A tryptophan in a loop, just after a run of lysine, arginine and proline, is the most distinctive residue of this site on a MoaD/ThiS family protein from Myxococcia. The site also takes in part of a strand and a helix end rich in leucine and glycine.

Target sequence: MCWQTWRTILKVKASFFGPIKRPWPEQSRQLEVGEGCTVEQLLSGLGYSPQDMRRVAVVRNGKRASLGTGLEEGDDLRFVLLAGGG

Starting nanobody: QVQLQESGGGLVQPGGSLRLSCAASGTTFRIGKTGWYRQAPGKERELVASITPFGDIKYAESVEGRFTISRDNVKNTLYLQMNSLKPEDTAMYYCRDFFTGSWGQGTQVTVSS

Computed backbone of the complex, before any changes:
Amino acid sequence: MCWQTWRTILKVKASFFGPIKRPWPEQSRQLEVGEGCTVEQLLSGLGYSPQDMRRVAVVRNGKRASLGTGLEEGDDLRFVLLAGGG
Amino acid sequence: QVQLQESGGGLVQPGGSLRLSCAASGTTFRIGKTGWYRQAPGKERELVASITPFGDIKYAESVEGRFTISRDNVKNTLYLQMNSLKPEDTAMYYCRDFFTGSWGQGTQVTVSS
Repeated sequence: MCWQTWRTILKVKASFFGPIKRPWPEQSRQLEVGEGCTVEQLLSGLGYSPQDMRRVAVVRNGKRASLGTGLEEGDDLRFVLLAGGG
Repeated sequence: QVQLQESGGGLVQPGGSLRLSCAASGTTFRIGKTGWYRQAPGKERELVASITPFGDIKYAESVEGRFTISRDNVKNTLYLQMNSLKPEDTAMYYCRDFFTGSWGQGTQVTVSS
């Protein structure tokens, strides 16, 4: 989980594309996360299960990123469903 | 920062009902996973129920069938309907926003004859 005790709050943009389930009706939204939050922790806090996460690719600022990637102020995160085998 | 405020606790007889509420300010529970925890004296805090924005709900085995979690995204409020209350449900009940990791201050539920 992202936690916010003693830490700076960062603003990131999260967008969901394709047939992936969404935590809100609109395609994208700005979120506030704690410093040190990873992509995986963000998705877990939004309610995605580990199984959901295995089917998701994240593109951070135009580059493919891992679930372990730490978030930074102003990040643009795009989530897409992985197209089968890789 | 998110602020969570529980309410609705109290003293009730076995078999009775209570409805807990958790109002969130500074964030919305509709953007992430939320839930209820409880802590009885001498015990660790335990998850009672959780709900995701996708409608996925989980309950602790000890409360399934008796408790119902729900959320109102317009009012930004999380609820726990507790029916058929038992003495072992006596605890401080906390709401949690899993996205920020924040806890409320708690509301006491006491089930006693």

Structures and outcomes were all computed rather than measured, with each effect judged by comparing predicted interfaces. Every round made replacements in the best nanobody so far, called the reference. Numbering runs sequentially along each chain and follows no antibody scheme.

## Round 1: positions 33, 53 and 99

Changing lysine 33 to glutamine, proline 53 to leucine and phenylalanine 99 to leucine was predicted to weaken binding greatly. In the starting design, Lys33 in CDR1 made a backbone hydrogen bond with target Gly45, Pro53 in CDR2 lay against target Pro23 and Leu46, and Phe99 in CDR3 covered target Leu31, Leu42, Gly45 and Leu46. With all three loops altered, the variant could not be placed reliably.

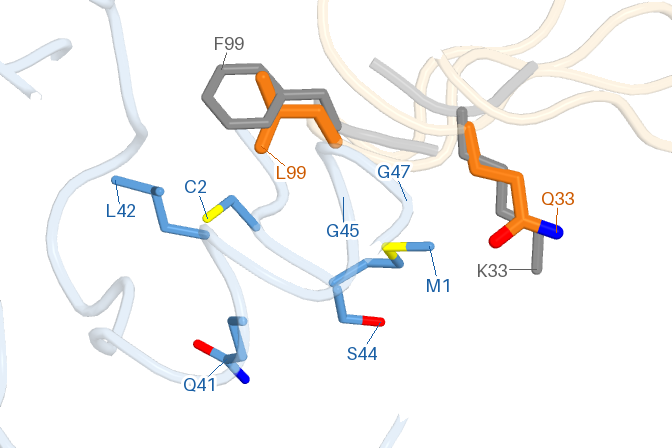
Phenylalanine 99 to leucine and lysine 33 to glutamine, overlaid on the reference pose near target Leu42 and Gly45, with old side chains gray, new ones orange and target residues blue. Each close-up shows one of several predicted models, with close polar atoms joined by dashes; the text follows the consensus of the predictions, so the two can differ.

## Round 2: positions 53, 54 and 101

Proline 53 to glutamate, phenylalanine 54 to serine and glycine 101 to asparagine sharply weakened predicted binding. The binder's Phe54 had rested against target Lys21, Arg22, Pro23, Gly47 and Tyr48, a surface that serine is probably too small to cover. No dependable pose emerged to check this.

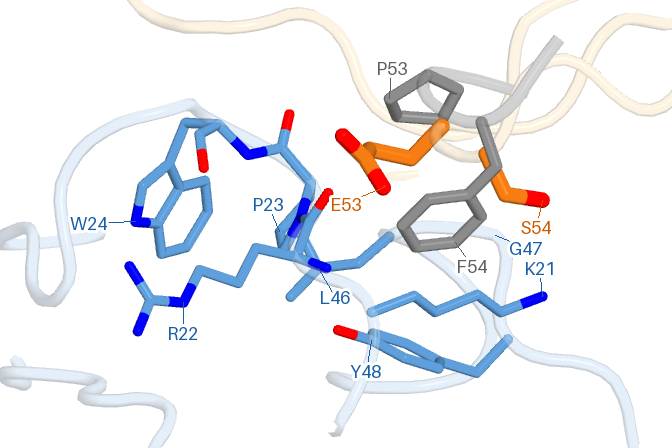
Phenylalanine 54 to serine and proline 53 to glutamate, overlaid near target Pro23 and Tyr48.

## Round 3: positions 33 and 98

Binding was predicted to be much weaker with lysine 33 to tyrosine and phenylalanine 98 to tryptophan. The binder's Lys33 had lain against target Gly47, while its Phe98 only grazed target Met1 and Gly45. Larger rings may have crowded the helix end, though their placement was uncertain.

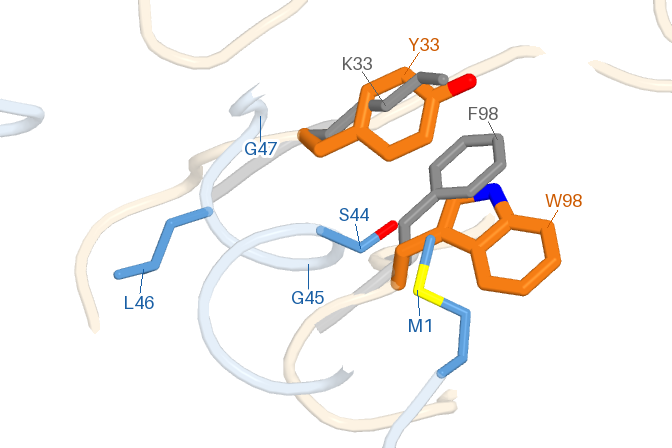
Phenylalanine 98 to tryptophan and lysine 33 to tyrosine, overlaid near target Met1, Gly45 and Gly47.

## Round 4: positions 31, 54 and 98

Isoleucine 31 to leucine, phenylalanine 54 to glutamine and phenylalanine 98 to arginine were together predicted to weaken binding severely. Of the original residues, only the binder's Phe54 had substantial contacts. Losing its ring is the likeliest explanation, but the variant had no convincing pose.

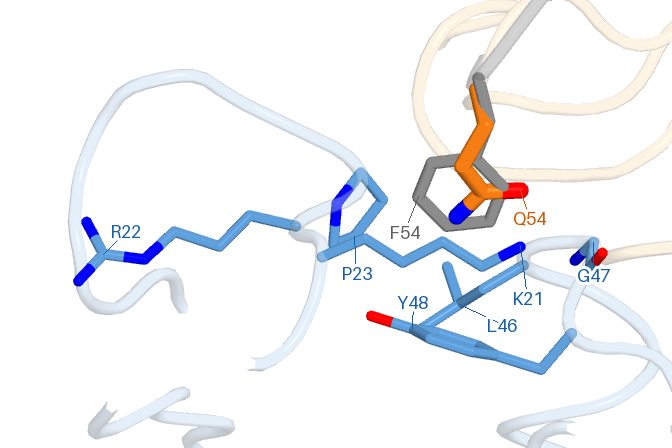
Phenylalanine 54 to glutamine, overlaid near target Lys21, Pro23 and Tyr48.

## Round 5: positions 31 and 56

A large predicted weakening followed isoleucine 31 to methionine and aspartate 56 to leucine. The binder's Asp56 had formed a salt bridge with target Lys21, which uncharged leucine cannot make. That loss may help explain why the nanobody no longer docked reliably.

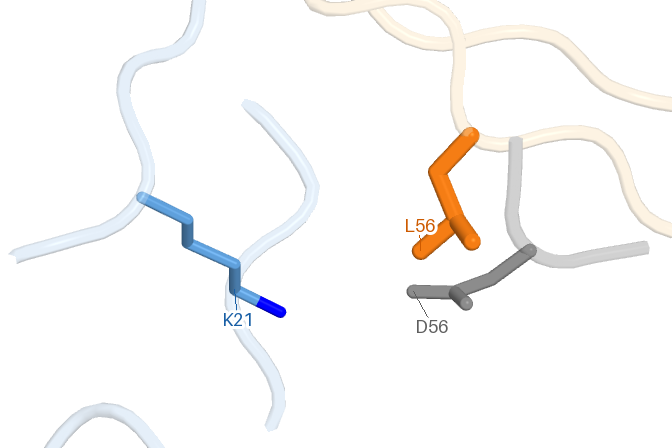
Aspartate 56 to leucine beside target Lys21.

## Round 6: positions 29, 30 and 58

Phenylalanine 29 to leucine, arginine 30 to glutamate and lysine 58 to aspartate were predicted to strengthen binding greatly. The binder's Arg30 had held its positive charge close to target Arg29, and glutamate turned that pairing into a salt bridge. Next door, binder Ile31 gained a backbone hydrogen bond to target Trp24.

Binder positions 29 and 58 had no steady contact before or after, so the charge reversal at 30 is the most plausible cause, although it was not tested alone. All three replacements were carried into the new reference.

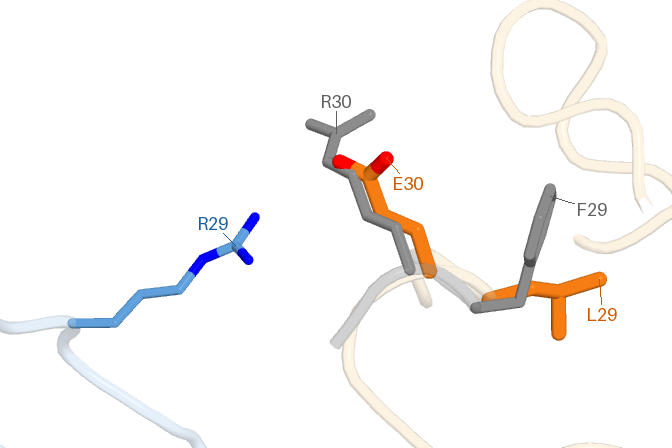
Arginine 30 to glutamate and phenylalanine 29 to leucine, with target Arg29.

## Round 7: positions 30, 31 and 58

Predicted binding weakened steeply with glutamate 30 to aspartate, isoleucine 31 to phenylalanine and aspartate 58 back to lysine. The shorter acid may have reached target Arg29 poorly, or the ring may have disturbed the backbone bond to target Trp24. Without a trustworthy pose, neither idea could be checked.

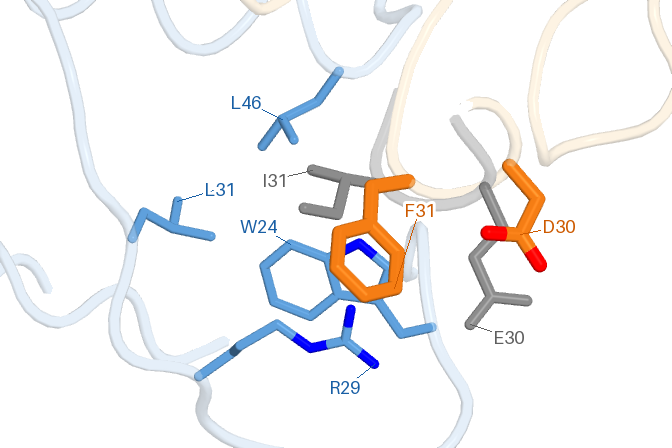
Isoleucine 31 to phenylalanine and glutamate 30 to aspartate near target Trp24 and Arg29.

## Round 8: positions 31 and 54

Isoleucine 31 to valine with phenylalanine 54 to leucine was predicted to weaken binding greatly. Binder Val31 kept the bond to target Trp24 and leaned on target Arg29. Binder Leu54 met target Pro23, Trp24 and Pro25, giving up the ring's contacts with Lys21, Arg22, Gly47 and Tyr48. This suggests that hydrophobicity alone was not enough at 54, though the valine may have contributed.

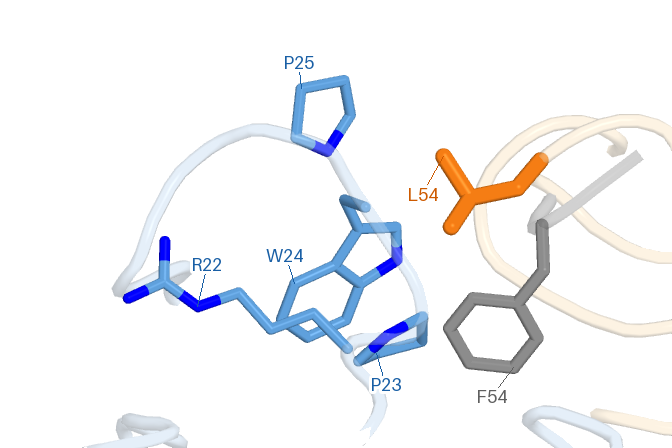
Phenylalanine 54 to leucine near target Pro23, Trp24 and Pro25, with the old binder laid onto the new pose.

## Round 9: positions 33, 96 and 99

Lysine 33 to leucine, arginine 96 to asparagine and phenylalanine 99 to tyrosine left modelled binding far weaker. The binder's Phe99 had sat on target Leu31, Val33, Gly45 and Leu46, a largely nonpolar patch where a hydroxyl could be costly to bury. The pose was unresolved, and the other replacements may also have mattered.

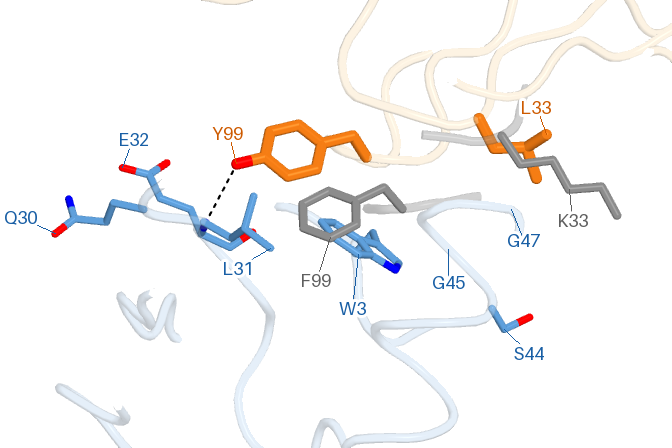
Phenylalanine 99 to tyrosine and lysine 33 to leucine near target Leu31, Gly45 and Gly47.

## Round 10: positions 30, 54 and 98

The prediction for glutamate 30 to leucine, phenylalanine 54 to tyrosine and phenylalanine 98 to glutamine was a large loss of binding strength. The variant, which found no reliable position, lacked the acid that had paired with target Arg29 and added a hydroxyl to the ring that had lain against target Pro23. Either could have hurt.

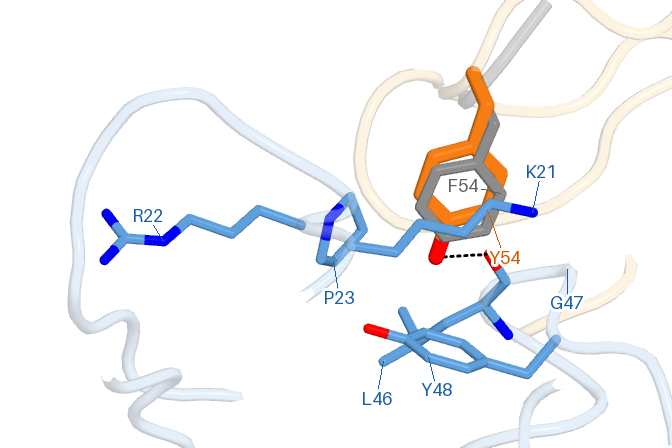
Phenylalanine 54 to tyrosine among target Arg22, Pro23 and Tyr48.

## Round 11: positions 30 and 52

Glutamate 30 to glutamine and threonine 52 to leucine were predicted to weaken binding sharply. Glutamine cannot form the salt bridge to target Arg29, and leucine may have been too bulky where binder Thr52 met target Gly47. The modelled complex was too uncertain to separate these effects.

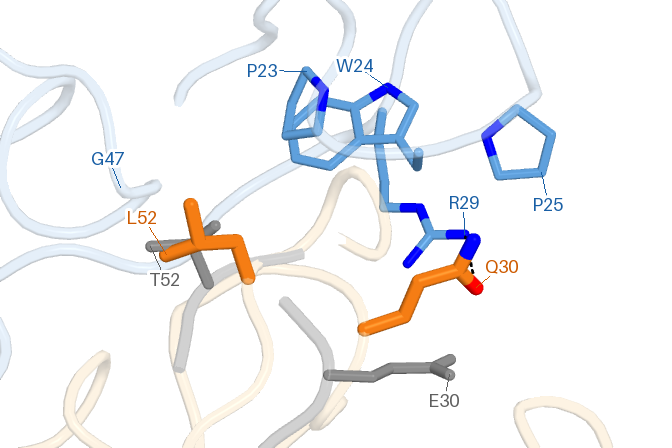
Glutamate 30 to glutamine and threonine 52 to leucine, with target Arg29 and Gly47.

## Round 12: positions 30 and 101

Glutamate 30 to serine and glycine 101 to serine were predicted to strengthen binding. The salt bridge to target Arg29 disappeared, leaving binder Ser30 just brushing target Pro23 and Trp24. Binder Ser101 grazed target Trp3, much as the glycine had.

These light contacts do not explain the gain. They do show that the salt bridge was dispensable, so removing the arginine may have mattered more in round 6 than adding an acid. Both serines joined the reference.

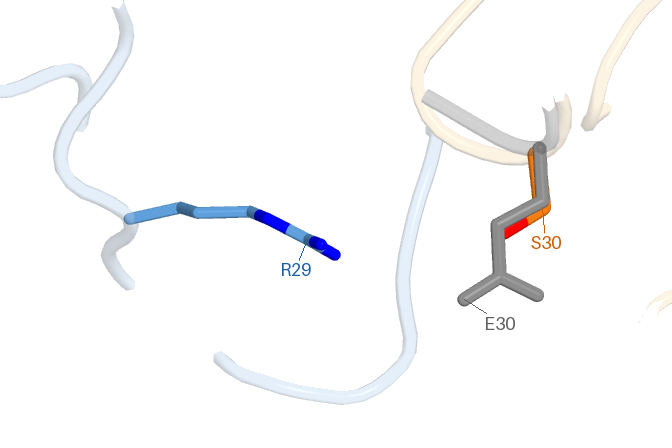
Glutamate 30 to serine beside target Arg29.

## Round 13: positions 100 and 101

With threonine 100 to glycine and serine 101 to leucine, binding was predicted to weaken. Both original residues had lightly touched target Trp3. The glycine made no steady contact, and the leucine skimmed target Cys2 and Gln4 instead. Such marginal contacts explain little, though glycine may have loosened CDR3.

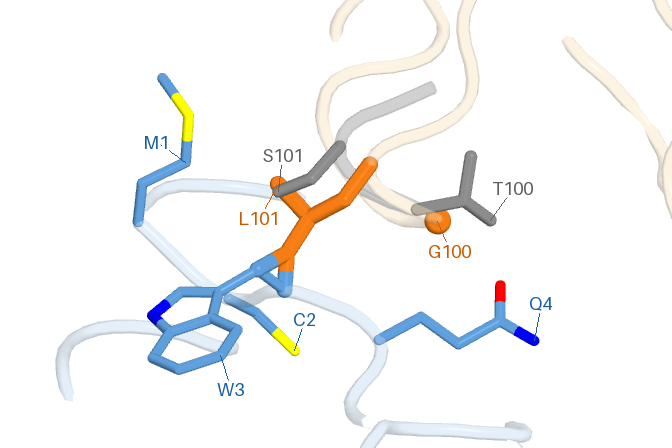
Serine 101 to leucine and threonine 100 to glycine near target Cys2, Trp3 and Gln4.

## Round 14: positions 53, 99 and 101

Proline 53 to lysine, phenylalanine 99 to tyrosine and serine 101 to alanine greatly weakened predicted binding. The proline had rested on target Pro23, and lysine would bring positive charge toward an already basic loop. Tyrosine may again have suited the nonpolar patch poorly, but no firm pose supported either reading.

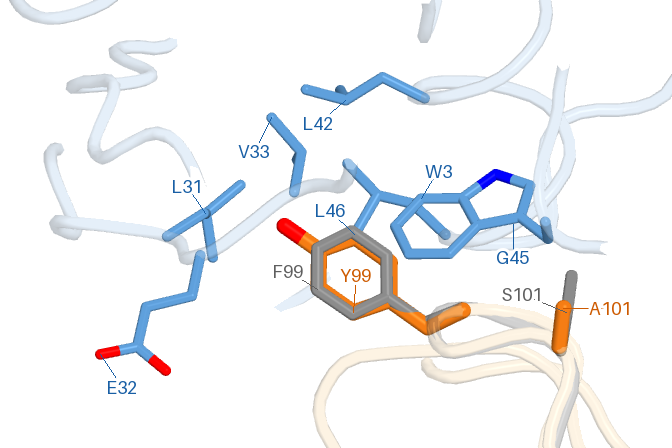
Phenylalanine 99 to tyrosine and serine 101 to alanine, overlaid near target Trp3, Leu31 and Leu42.

## Round 15: positions 31 and 54

Much weaker binding was predicted for isoleucine 31 to methionine with phenylalanine 54 to tyrosine. In the reference, binder Ile31 both bonded to target Trp24 and lay against target Arg29. A more flexible chain there, or a hydroxyl on the ring at 54, may have spoiled a close fit. The new contacts could not be established.

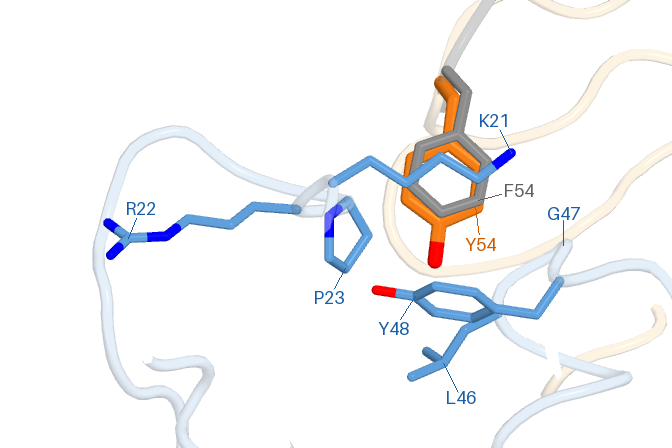
Phenylalanine 54 to tyrosine, overlaid near target Lys21, Pro23 and Gly47.

## Round 16: positions 32 and 53

Glycine 32 to alanine and proline 53 to tyrosine were predicted to weaken binding severely. Binder Gly32 had just reached target Gly45 and Leu46, while binder Pro53 met target Pro23. Both replacements add bulk and change backbone preferences, which might explain the lack of a settled pose.

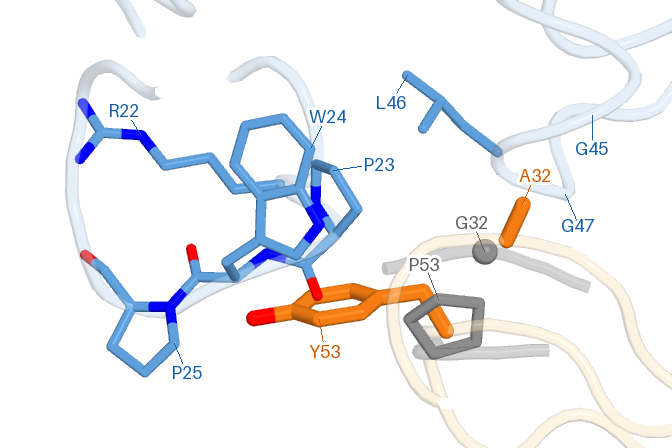
Proline 53 to tyrosine and glycine 32 to alanine, overlaid near target Pro23, Gly45 and Leu46.

## Round 17: positions 28 and 30

Threonine 28 to alanine and serine 30 to threonine weakened predicted binding. The alanine lost a faint contact with target Arg29, whereas binder Thr30 gained hydrogen bonds to that arginine, including through the backbone. The contacts do not account for the result, but as in round 12, bonding directly from position 30 to this arginine was no guarantee of a better design.

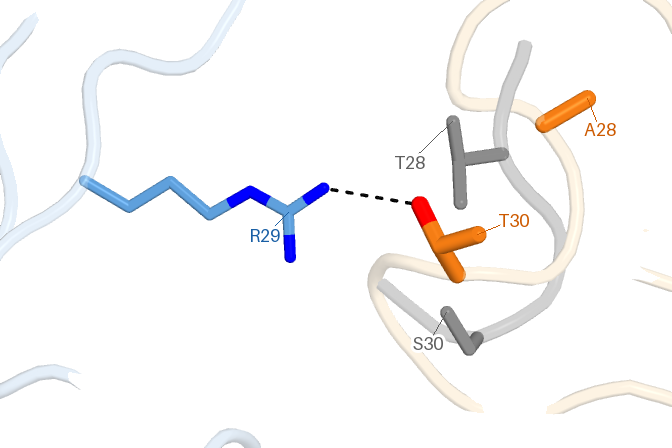
Serine 30 to threonine and threonine 28 to alanine beside target Arg29.

## Round 18: positions 32, 56 and 100

Binding was predicted to weaken greatly with glycine 32 to serine, aspartate 56 to phenylalanine and threonine 100 to glycine. As in round 5, a hydrophobic residue displaced the acid paired with target Lys21, and the pose became unreliable. This suggests the salt bridge mattered, though neither round isolated it.

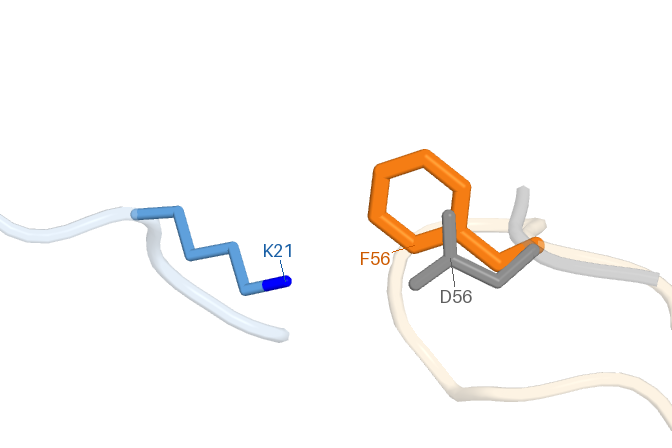
Aspartate 56 to phenylalanine, overlaid beside target Lys21.

## Round 19: positions 53 and 54

Proline 53 to aspartate and phenylalanine 54 to isoleucine brought a large predicted weakening of binding. Both binder rings had lain against target Pro23, and an acid and a branched chain probably could not reproduce that fit. The variant had no well-defined placement.

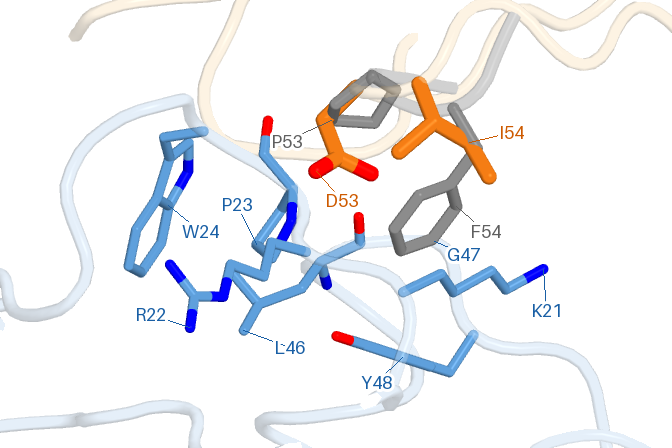
Phenylalanine 54 to isoleucine and proline 53 to aspartate, overlaid near target Pro23, Gly47 and Tyr48.

## The resulting design and the target's preferences

The best design overall came from round 12 and was predicted to bind far more strongly than the starting nanobody. It carried phenylalanine 29 to leucine, arginine 30 to serine, lysine 58 to aspartate and glycine 101 to serine.

Final sequence: QVQLQESGGGLVQPGGSLRLSCAASGTTLSIGKTGWYRQAPGKERELVASITPFGDIDYAESVEGRFTISRDNVKNTLYLQMNSLKPEDTAMYYCRDFFTSSWGQGTQVTVSS

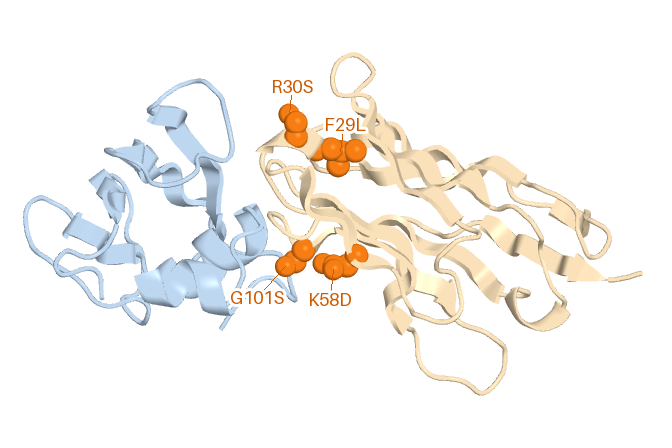
The whole final complex, with the target pale blue, the binder pale orange and side chains that differ from the start as orange spheres.

The predictions favored an interface built on two binder phenylalanines: Phe54 against target Lys21 to Pro23, Gly47 and Tyr48, and Phe99 on target Leu31, Val33, Leu42, Gly45 and Leu46. Around them, they favored compact binder residues, Thr52 at target Gly47 and Pro53 at target Pro23, and an acid at 56 for target Lys21. Binder Ile31 and Lys33 supplied backbone hydrogen bonds to target Trp24 and Gly45, respectively. At binder position 30, a small, neutral serine featured in the best design.

The predictions argued against positive charge near target Arg29, extra bulk against the helix end, loss of the acid at 56, and even leucine or tyrosine in place of either key phenylalanine. Because every round combined replacements, each of these preferences remains an inference.